# Refining a nanobody against a BadM/Rrf2 family regulator

The target is a BadM/Rrf2 family transcriptional regulator from Candidatus Magasanikbacteria, or possibly one domain of it.

Target sequence: MLQFNKEVDYALQLLLALKSLPEGQLLSLRNFSKGSKISFLFLQRIAFKLKNSGIVKSVKGAQGGYYLAQKPQKITFKNVVDSLEGECVVANCLRAGFCCEKQKTCKVHDVFFNINTKILEYLSAINLGTIANYDK

Starting nanobody (VHH): QVQLQESGGGLVQAGGSLRLSCAASGSISSDSLMGWYRQAPGKQRELVAAISGDGETDYANSVKGRFTISRDNAANTVYLQMNSLKPEDTAVYYCNVLLMGSDSDEAEYWGQGTQVTVSS

Folding the sequences together gives this model.
């Protein structure tokens, strides 16, 4: 069954909150946790992955917090999924390093490859600016 | 710089218990997050439980009331007590550490995983 995990959902909520920040302000994960009712520990993990991927940046200290490292239009849905889940595939036989004796002759593999390619194209076409536009 | 070694996995009958341990070699600050993830065949890796250095915990809904995470900061070790095990808990369990320090010291580490199999 195709679905994104909760990390992707919560990451999008965090990113939309970062996008909405007034100029010069930083977002406190502790405060966002209280308002969104998302676990602070879960948000710390999400923010770590987004920072490691270059999507967000942080400022340490009592006056610190998080902000977007890129313009919203540059942050694709595929970028977000990759930073949280790693390789996005519809079947295990598409993963890098997968070893299957039938892989060279498997017709089903080719079908899954084509489907996966279309899905990745679509995820790359959606960005943080586009998501906000859909809300309107 | 940090190596994680899981232990305590194995085969157990439904309703049984297991205790997972993960020892970290190297320096881990009290600001670090430690946790357990699991991955069943054909499923994505999911967070099972996490614990901060000051003892704040979080659990997946599917394990609340059955699993307990704990941490010994002096030993750099995290534990997962798994009670009332179900066949659905069958997975490879991975230890995870997020080093949360100054910007230059932040890193994520994973263990190699330990198999937990719950037979009916």
């Amino acid at each position: 069954m195709l679905q994104f995990n909760k990390e992707v959902d919560y990451a999008l909520q965090l990113l939309l909150a970062l996008k909405s920040l007034p100029e010069g302000q930083l977002l406190s994960l502790r405060n966002f946790s209280k308002g969104s009712k998302i676990s602070f520990l879960f948000l710390q993990r999400i923010a770590f992955k987004l920072k490691n991927s270059g999507i967000v940046k942080s400022v340490k200290g009592a006056q610190g917090g998080y902000y977007l490292a890129q313009k919203p239009q540059k942050i694709t849905f595929k970028n977000v999924v990759d930073s949280l889940e790693g390789e996005c595939v519809v079947a295990n036989c598409l993963r890098a390093g997968f070893c299957c004796e039938k892989q060279k002759t498997c017709k089903v593999h080719d079908v899954f490859f084509n489907i996966n390619t279309k899905i990745l194209e679509y995820l790359s076409a959606i960005n943080l600016g586009t998501i906000a536009n859909y809300d309107k | 710089q940090v190596q994680l070694q899981e232990s305590g996995g194995g085969l157990v009958q439904a309703g049984g218990s297991l205790r997972l341990s993960c020892a970290a070699s190297g320096s881990i600050s009290s600001d670090s997050l430690m946790g357990w993830y699991r991955q069943a065949p054909g499923k994505q890796r999911e967070l099972v439980a996490a614990i901060s250095g000051d003892g704040e915990t979080d659990y997946a809904n599917s394990v609340k009331g059955r699993f307990t995470i704990s941490r010994d900061n002096a030993a750099n070790t995290v534990y997962l007590q798994m009670n009332s095990l179900k066949p659905e808990d069958t997975a490879v369990y991975y230890c995870n550490v997020l080093l949360m320090g100054s910007d230059s010291d932040e890193a994520e580490y994973w263990g190699q995983g330990t198999q937990v199999t719950v037979s009916s």

The site on the target spans helices (Arg30, Phe40, Leu41, Phe42, Gln44, Arg45, Phe48, Lys51), strands (Val56 to Val59, Tyr66, Tyr67) and loops (Lys60, Arg95). Numbering is sequential along each chain and follows no antibody scheme.

All structures and binding changes here are computed, not measured in a laboratory. Each mutant is made from and compared with the best design so far, the incumbent. Substitutions are always in the nanobody.

1. The first mutant combines I51V and S52D in CDR2 with A107T in CDR3. The starting design cannot be placed reliably on the target, so the old residues have no assignable contacts. Predicted binding is reduced. The mutant's placement is also uncertain, leaving no structural explanation, and the starting design stays.

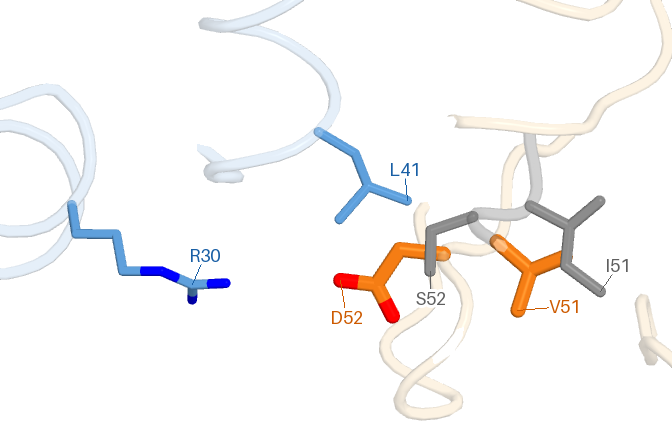
S52D and I51V near target Arg30 and Leu41, with old side chains gray, new ones orange and target residues blue. In every panel, a dashed line is a polar contact in that particular model; the description keeps to bonds found in a majority of the models.

2. A50W puts a bulky ring in CDR2, and E106M removes a charge from CDR3, both at positions without known partners. The pair is predicted to weaken binding and is dropped. No dependable arrangement emerges to show why.

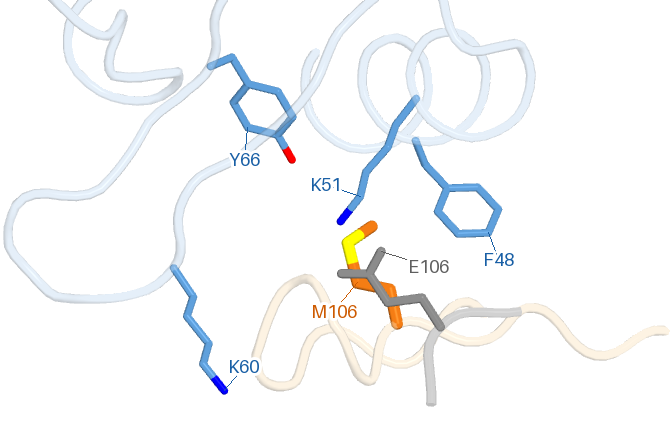
E106M with target Phe48, Lys51, Lys60 and Tyr66.

3. L33Y makes a CDR1 residue aromatic, while E56R reverses a charge in CDR2. Again, the original contacts are unknown. Predicted affinity decreases, and the complex remains too uncertain to interpret.

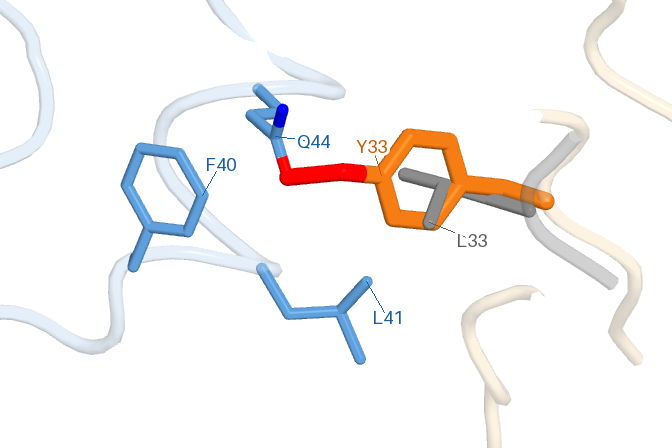
L33Y with target Phe40, Leu41 and Gln44.

4. T57V and D58E in CDR2 join E108N in CDR3, still on the unplaced starting design. Predicted binding is reduced, with no trustworthy contacts to inspect, so none of them is kept.

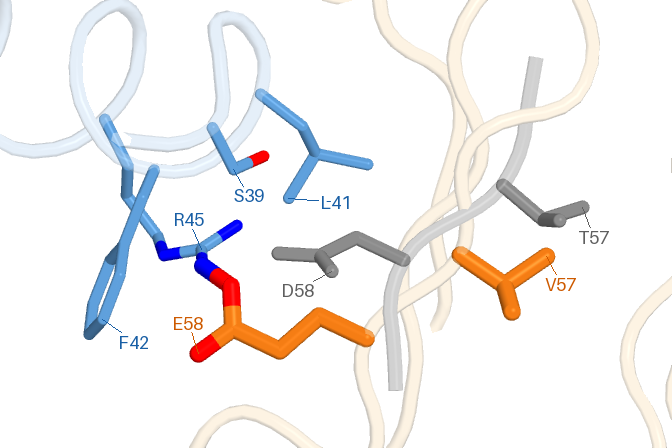
D58E and T57V near target Ser39, Leu41, Phe42 and Arg45.

5. L33I moves a side-chain branch closer to the CDR1 backbone, and S52N replaces a CDR2 hydroxyl with an amide. Neither old residue has defined partners. Predicted binding is improved, and this mutant becomes the incumbent. The nanobody now has a credible position: its Ile33 rests against target Leu41, Gln44 and Arg45, while its Asn52 touches Leu41 and hydrogen-bonds to Gln44. Nonpolar packing beside a matched pair of amides plausibly anchors it, though neither substitution can be credited alone.

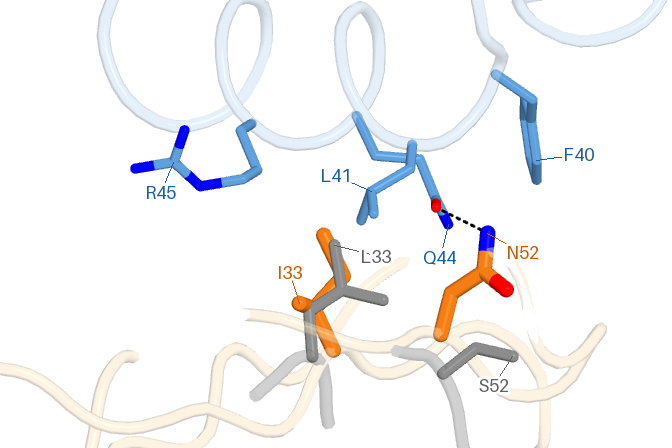
L33I and S52N with target Phe40, Leu41, Gln44 and Arg45.

6. D58E, now alone, lengthens a CDR2 acid that only grazes target Leu41 and Phe42. Predicted affinity increases, and the substitution is carried forward. Glu58 packs against both residues and forms a salt bridge with target Arg45, which gives up its hydrogen bond to nanobody Tyr37. The extra methylene probably supplies the necessary reach. Mutant 4 also contained D58E, a reminder that background and accompanying changes can hide a useful substitution.

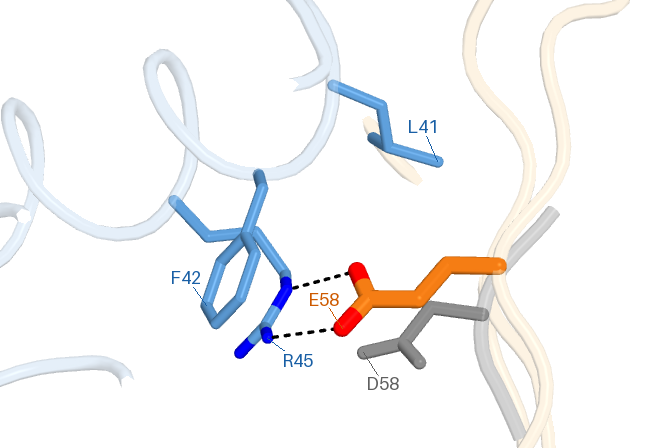
D58E with target Leu41, Phe42 and Arg45.

7. S102E places an acid in CDR3, where serine brushes target Lys51 and Lys60. Predicted binding is essentially unchanged, so the incumbent stands. Glu102 lies against Lys60 without forming a salt bridge: opposite charges can be neighbors without pairing.

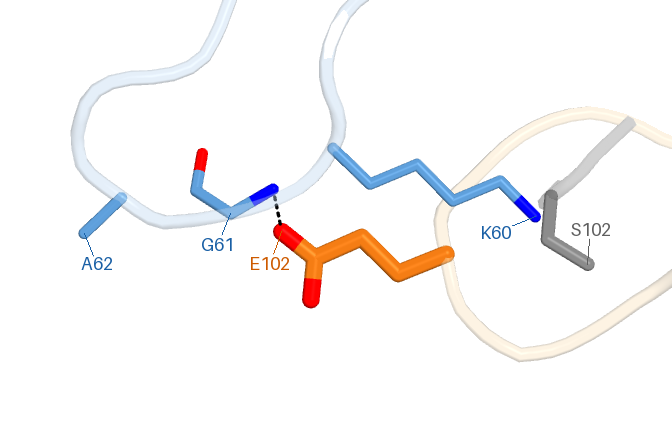
S102E near target Lys60, Gly61 and Ala62, with the old binder laid onto the new pose.

8. I33T makes polar a residue that packs against target Leu41 and Gln44. E58L removes the acid that touches target Leu41 and Phe42 and pairs with Arg45. Together they are predicted to weaken binding and are discarded. Both new residues keep the packing partners. Nanobody Thr33 and Tyr37 hydrogen-bond to Arg45, and its Ala50 and Leu98 gain contacts, but these apparently cannot make up for losing the salt bridge, isoleucine's nonpolar bulk, or both.

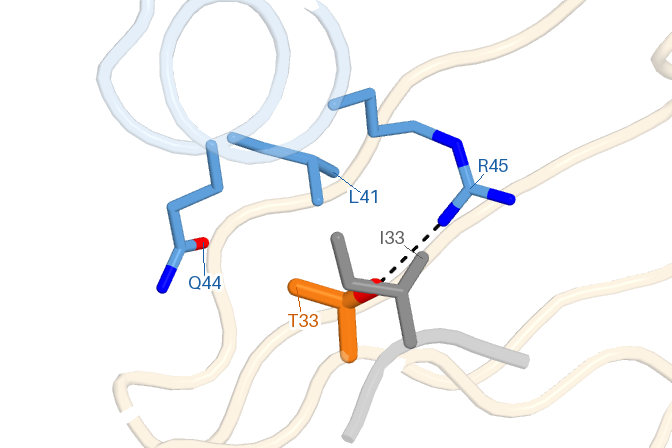
I33T with target Leu41, Gln44 and Arg45.

9. M100F, S102E and E106D all alter CDR3. In the incumbent, Met100 lies against target Gln44 and Phe48, Ser102 skims Lys51 and Lys60, and Glu106 forms a salt bridge with Lys51. Predicted binding is improved, and all three are adopted. Phe100 keeps methionine's partners and adds a backbone hydrogen bond to target Lys60. Glu102 contacts target Val59 and Lys60 and hydrogen-bonds to the latter's backbone, while Asp106 retains the salt bridge and also meets Phe48. The nanobody's unchanged Asp103 now touches target Lys57 and uses its backbone to hydrogen-bond with Lys51 and the backbone of Ser58. The loop seems to settle along the target strand. Since S102E alone made little difference, the gain probably requires at least one of its companions.

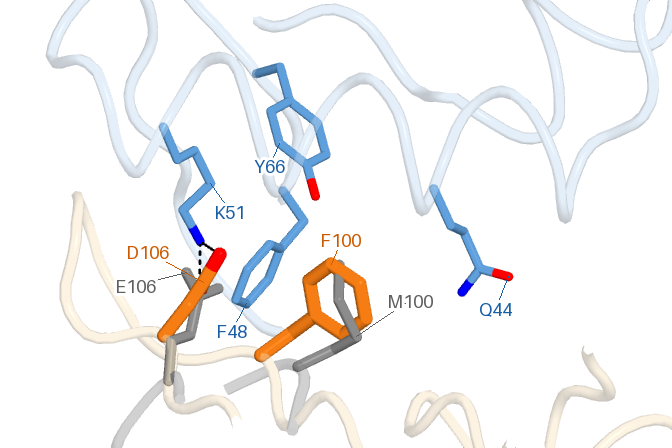
M100F and E106D with target Gln44, Phe48, Lys51 and Tyr66.

10. L98I and E108Q change CDR3 residues resting on target Phe48, and S104G trims one at the fringe of target Lys51, Val56 and Lys57. Predicted affinity stays about level, and the incumbent is retained. Ile98 and Gln108 still meet Phe48, suggesting that this contact needs neither leucine's exact shape nor a charge at position 108.

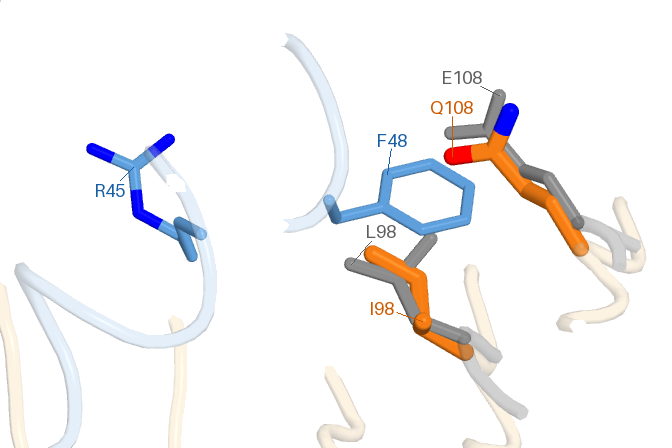
L98I and E108Q with target Arg45 and Phe48.

11. A50P, D54N and E108W come next. Nanobody Ala50 lightly contacts target Leu41 and Arg45, Asp54 forms a salt bridge with Arg30, and Glu108 leans on Phe48. Predicted affinity decreases sharply, and the mutant is set aside. Pro50 packs more closely and Trp108 still meets Phe48, but neutral Asn54 hardly reaches Arg30. The lost salt bridge is a plausible cause, although proline's backbone constraints or tryptophan's size could contribute.

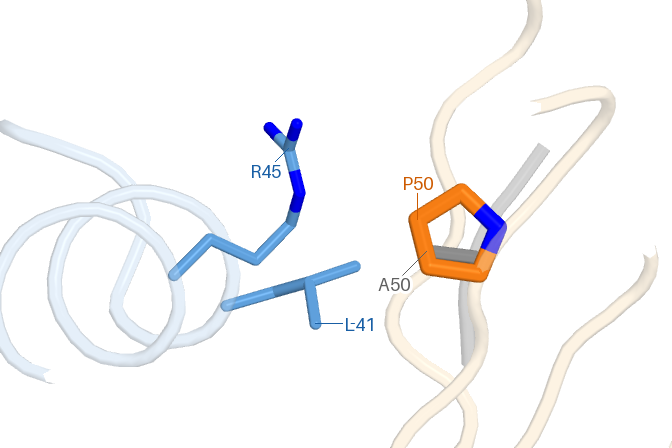
A50P with target Leu41 and Arg45.

12. E56I and D106I replace acids with hydrocarbon, while T57D adds an acid. Nanobody Glu56 pairs with target Arg30 and touches Phe40, Thr57 grazes Leu41, and Asp106 pairs with Lys51 beside Phe48. Predicted binding is greatly reduced, so the incumbent holds. The mutant has no reliable placement to examine, but removing salt bridges from both CDR2 and CDR3 may have unmoored it.

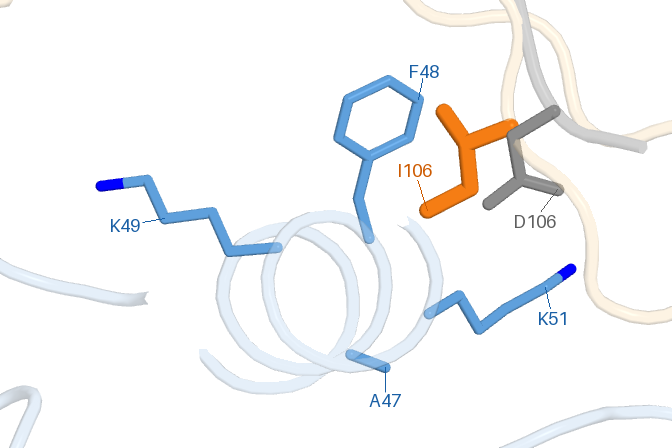
D106I near target Ala47, Phe48, Lys49 and Lys51, with the mutant laid onto the earlier design's pose.

13. I33F enlarges the residue against target Leu41 and Gln44. E56M removes an acid paired with target Arg30, and E108M one lying on Phe48. The combination is predicted to weaken binding severely and is rejected. With the complex again uncertain, crowding at position 33 and the missing charge at 56 are only possible explanations.

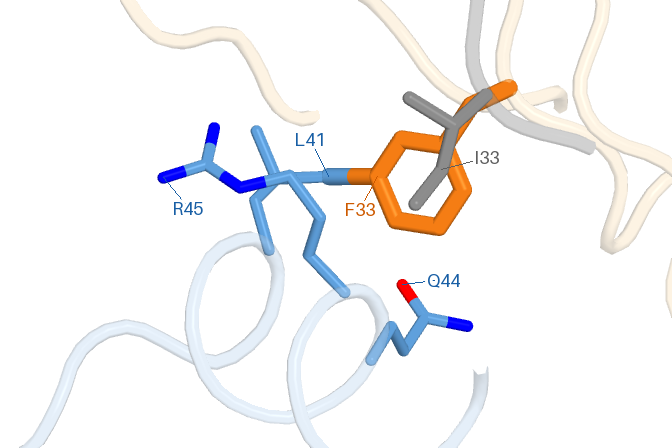
I33F with target Leu41, Gln44 and Arg45.

14. L98I by itself reshapes a side chain that sits against target Phe48. Predicted binding is about the same, and leucine stays. Ile98 preserves that contact. As in mutant 10, nanobody Glu56 trades its salt bridge with target Arg30 for a hydrogen bond to the Leu41 backbone, so this particular bridge appears replaceable.

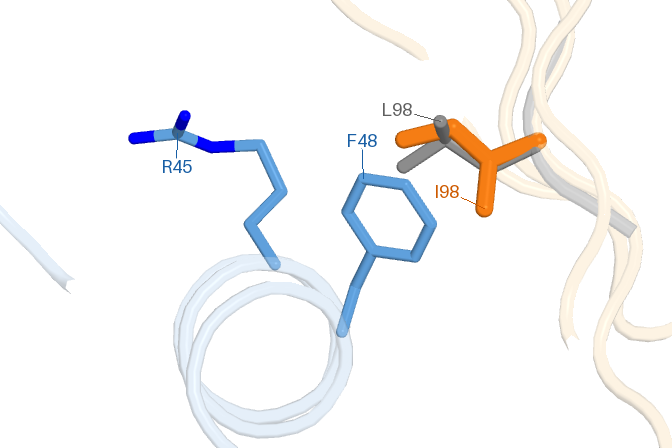
L98I with target Arg45 and Phe48.

15. L98H introduces a polar ring, and F100I removes an aromatic one. Both old residues press on target Phe48, with Phe100 also touching Gln44 and bonding through its backbone to Lys60. Predicted affinity decreases steeply, and neither is kept. His98 still contacts Phe48, but Ile100 retains only the backbone bond, and nanobody Glu56 loses its bridge to target Arg30. Poorer nonpolar coverage of Phe48 is a likely reason, to which either substitution could contribute.

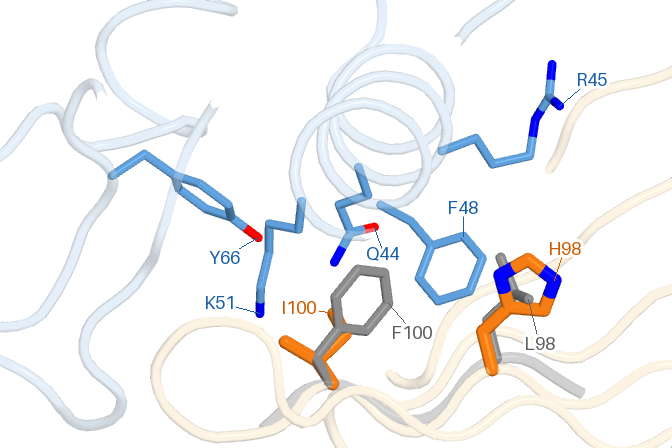
F100I and L98H with target Gln44, Arg45, Phe48, Lys51 and Tyr66.

The best design overall is mutant 9, carrying L33I, S52N, D58E, M100F, S102E and E106D. Its predicted binding is greatly improved over the start, though the modelled interface is only moderately certain.

Final sequence: QVQLQESGGGLVQAGGSLRLSCAASGSISSDSIMGWYRQAPGKQRELVAAINGDGETEYANSVKGRFTISRDNAANTVYLQMNSLKPEDTAVYYCNVLLFGEDSDDAEYWGQGTQVTVSS

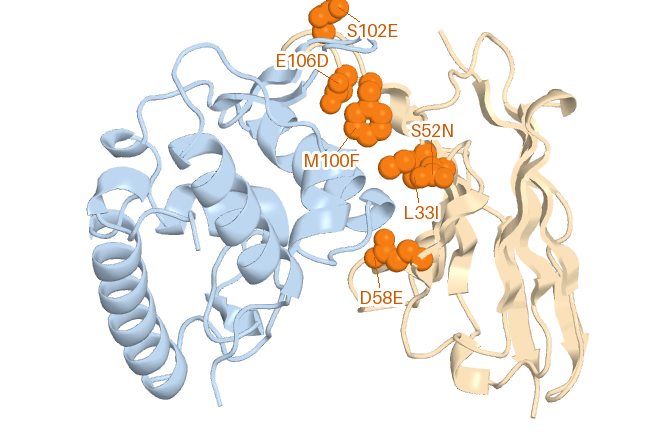
The whole final complex, with the target pale blue, the nanobody pale orange and side chains that differ from the start as orange spheres.

Against this target, the predictions favor close packing ringed by acids. Target Leu41 and Gln44 suit a medium-sized nonpolar residue at nanobody position 33 together with an amide at 52. Target Phe48 suits leucine or isoleucine at 98 and phenylalanine at 100, with either glutamate or glutamine at 108. Around this center, nanobody Asp54 and Glu56 pair with target Arg30, Glu58 with Arg45, Asp106 with Lys51, and Asp31, which was never varied, with Lys60. Length matters at 58, where glutamate reaches a partner that aspartate does not. Nanobody residues 101 to 103 add hydrogen bonds around target Ser58 and Lys60, largely involving backbone atoms.

The predictions disfavor combinations that strip the acids from 54, 56, 58 or 106, put an aromatic or polar residue at 33, place proline or tryptophan at 50, or reduce nonpolar packing on target Phe48. These warnings come from grouped substitutions, so the share of any single position remains uncertain.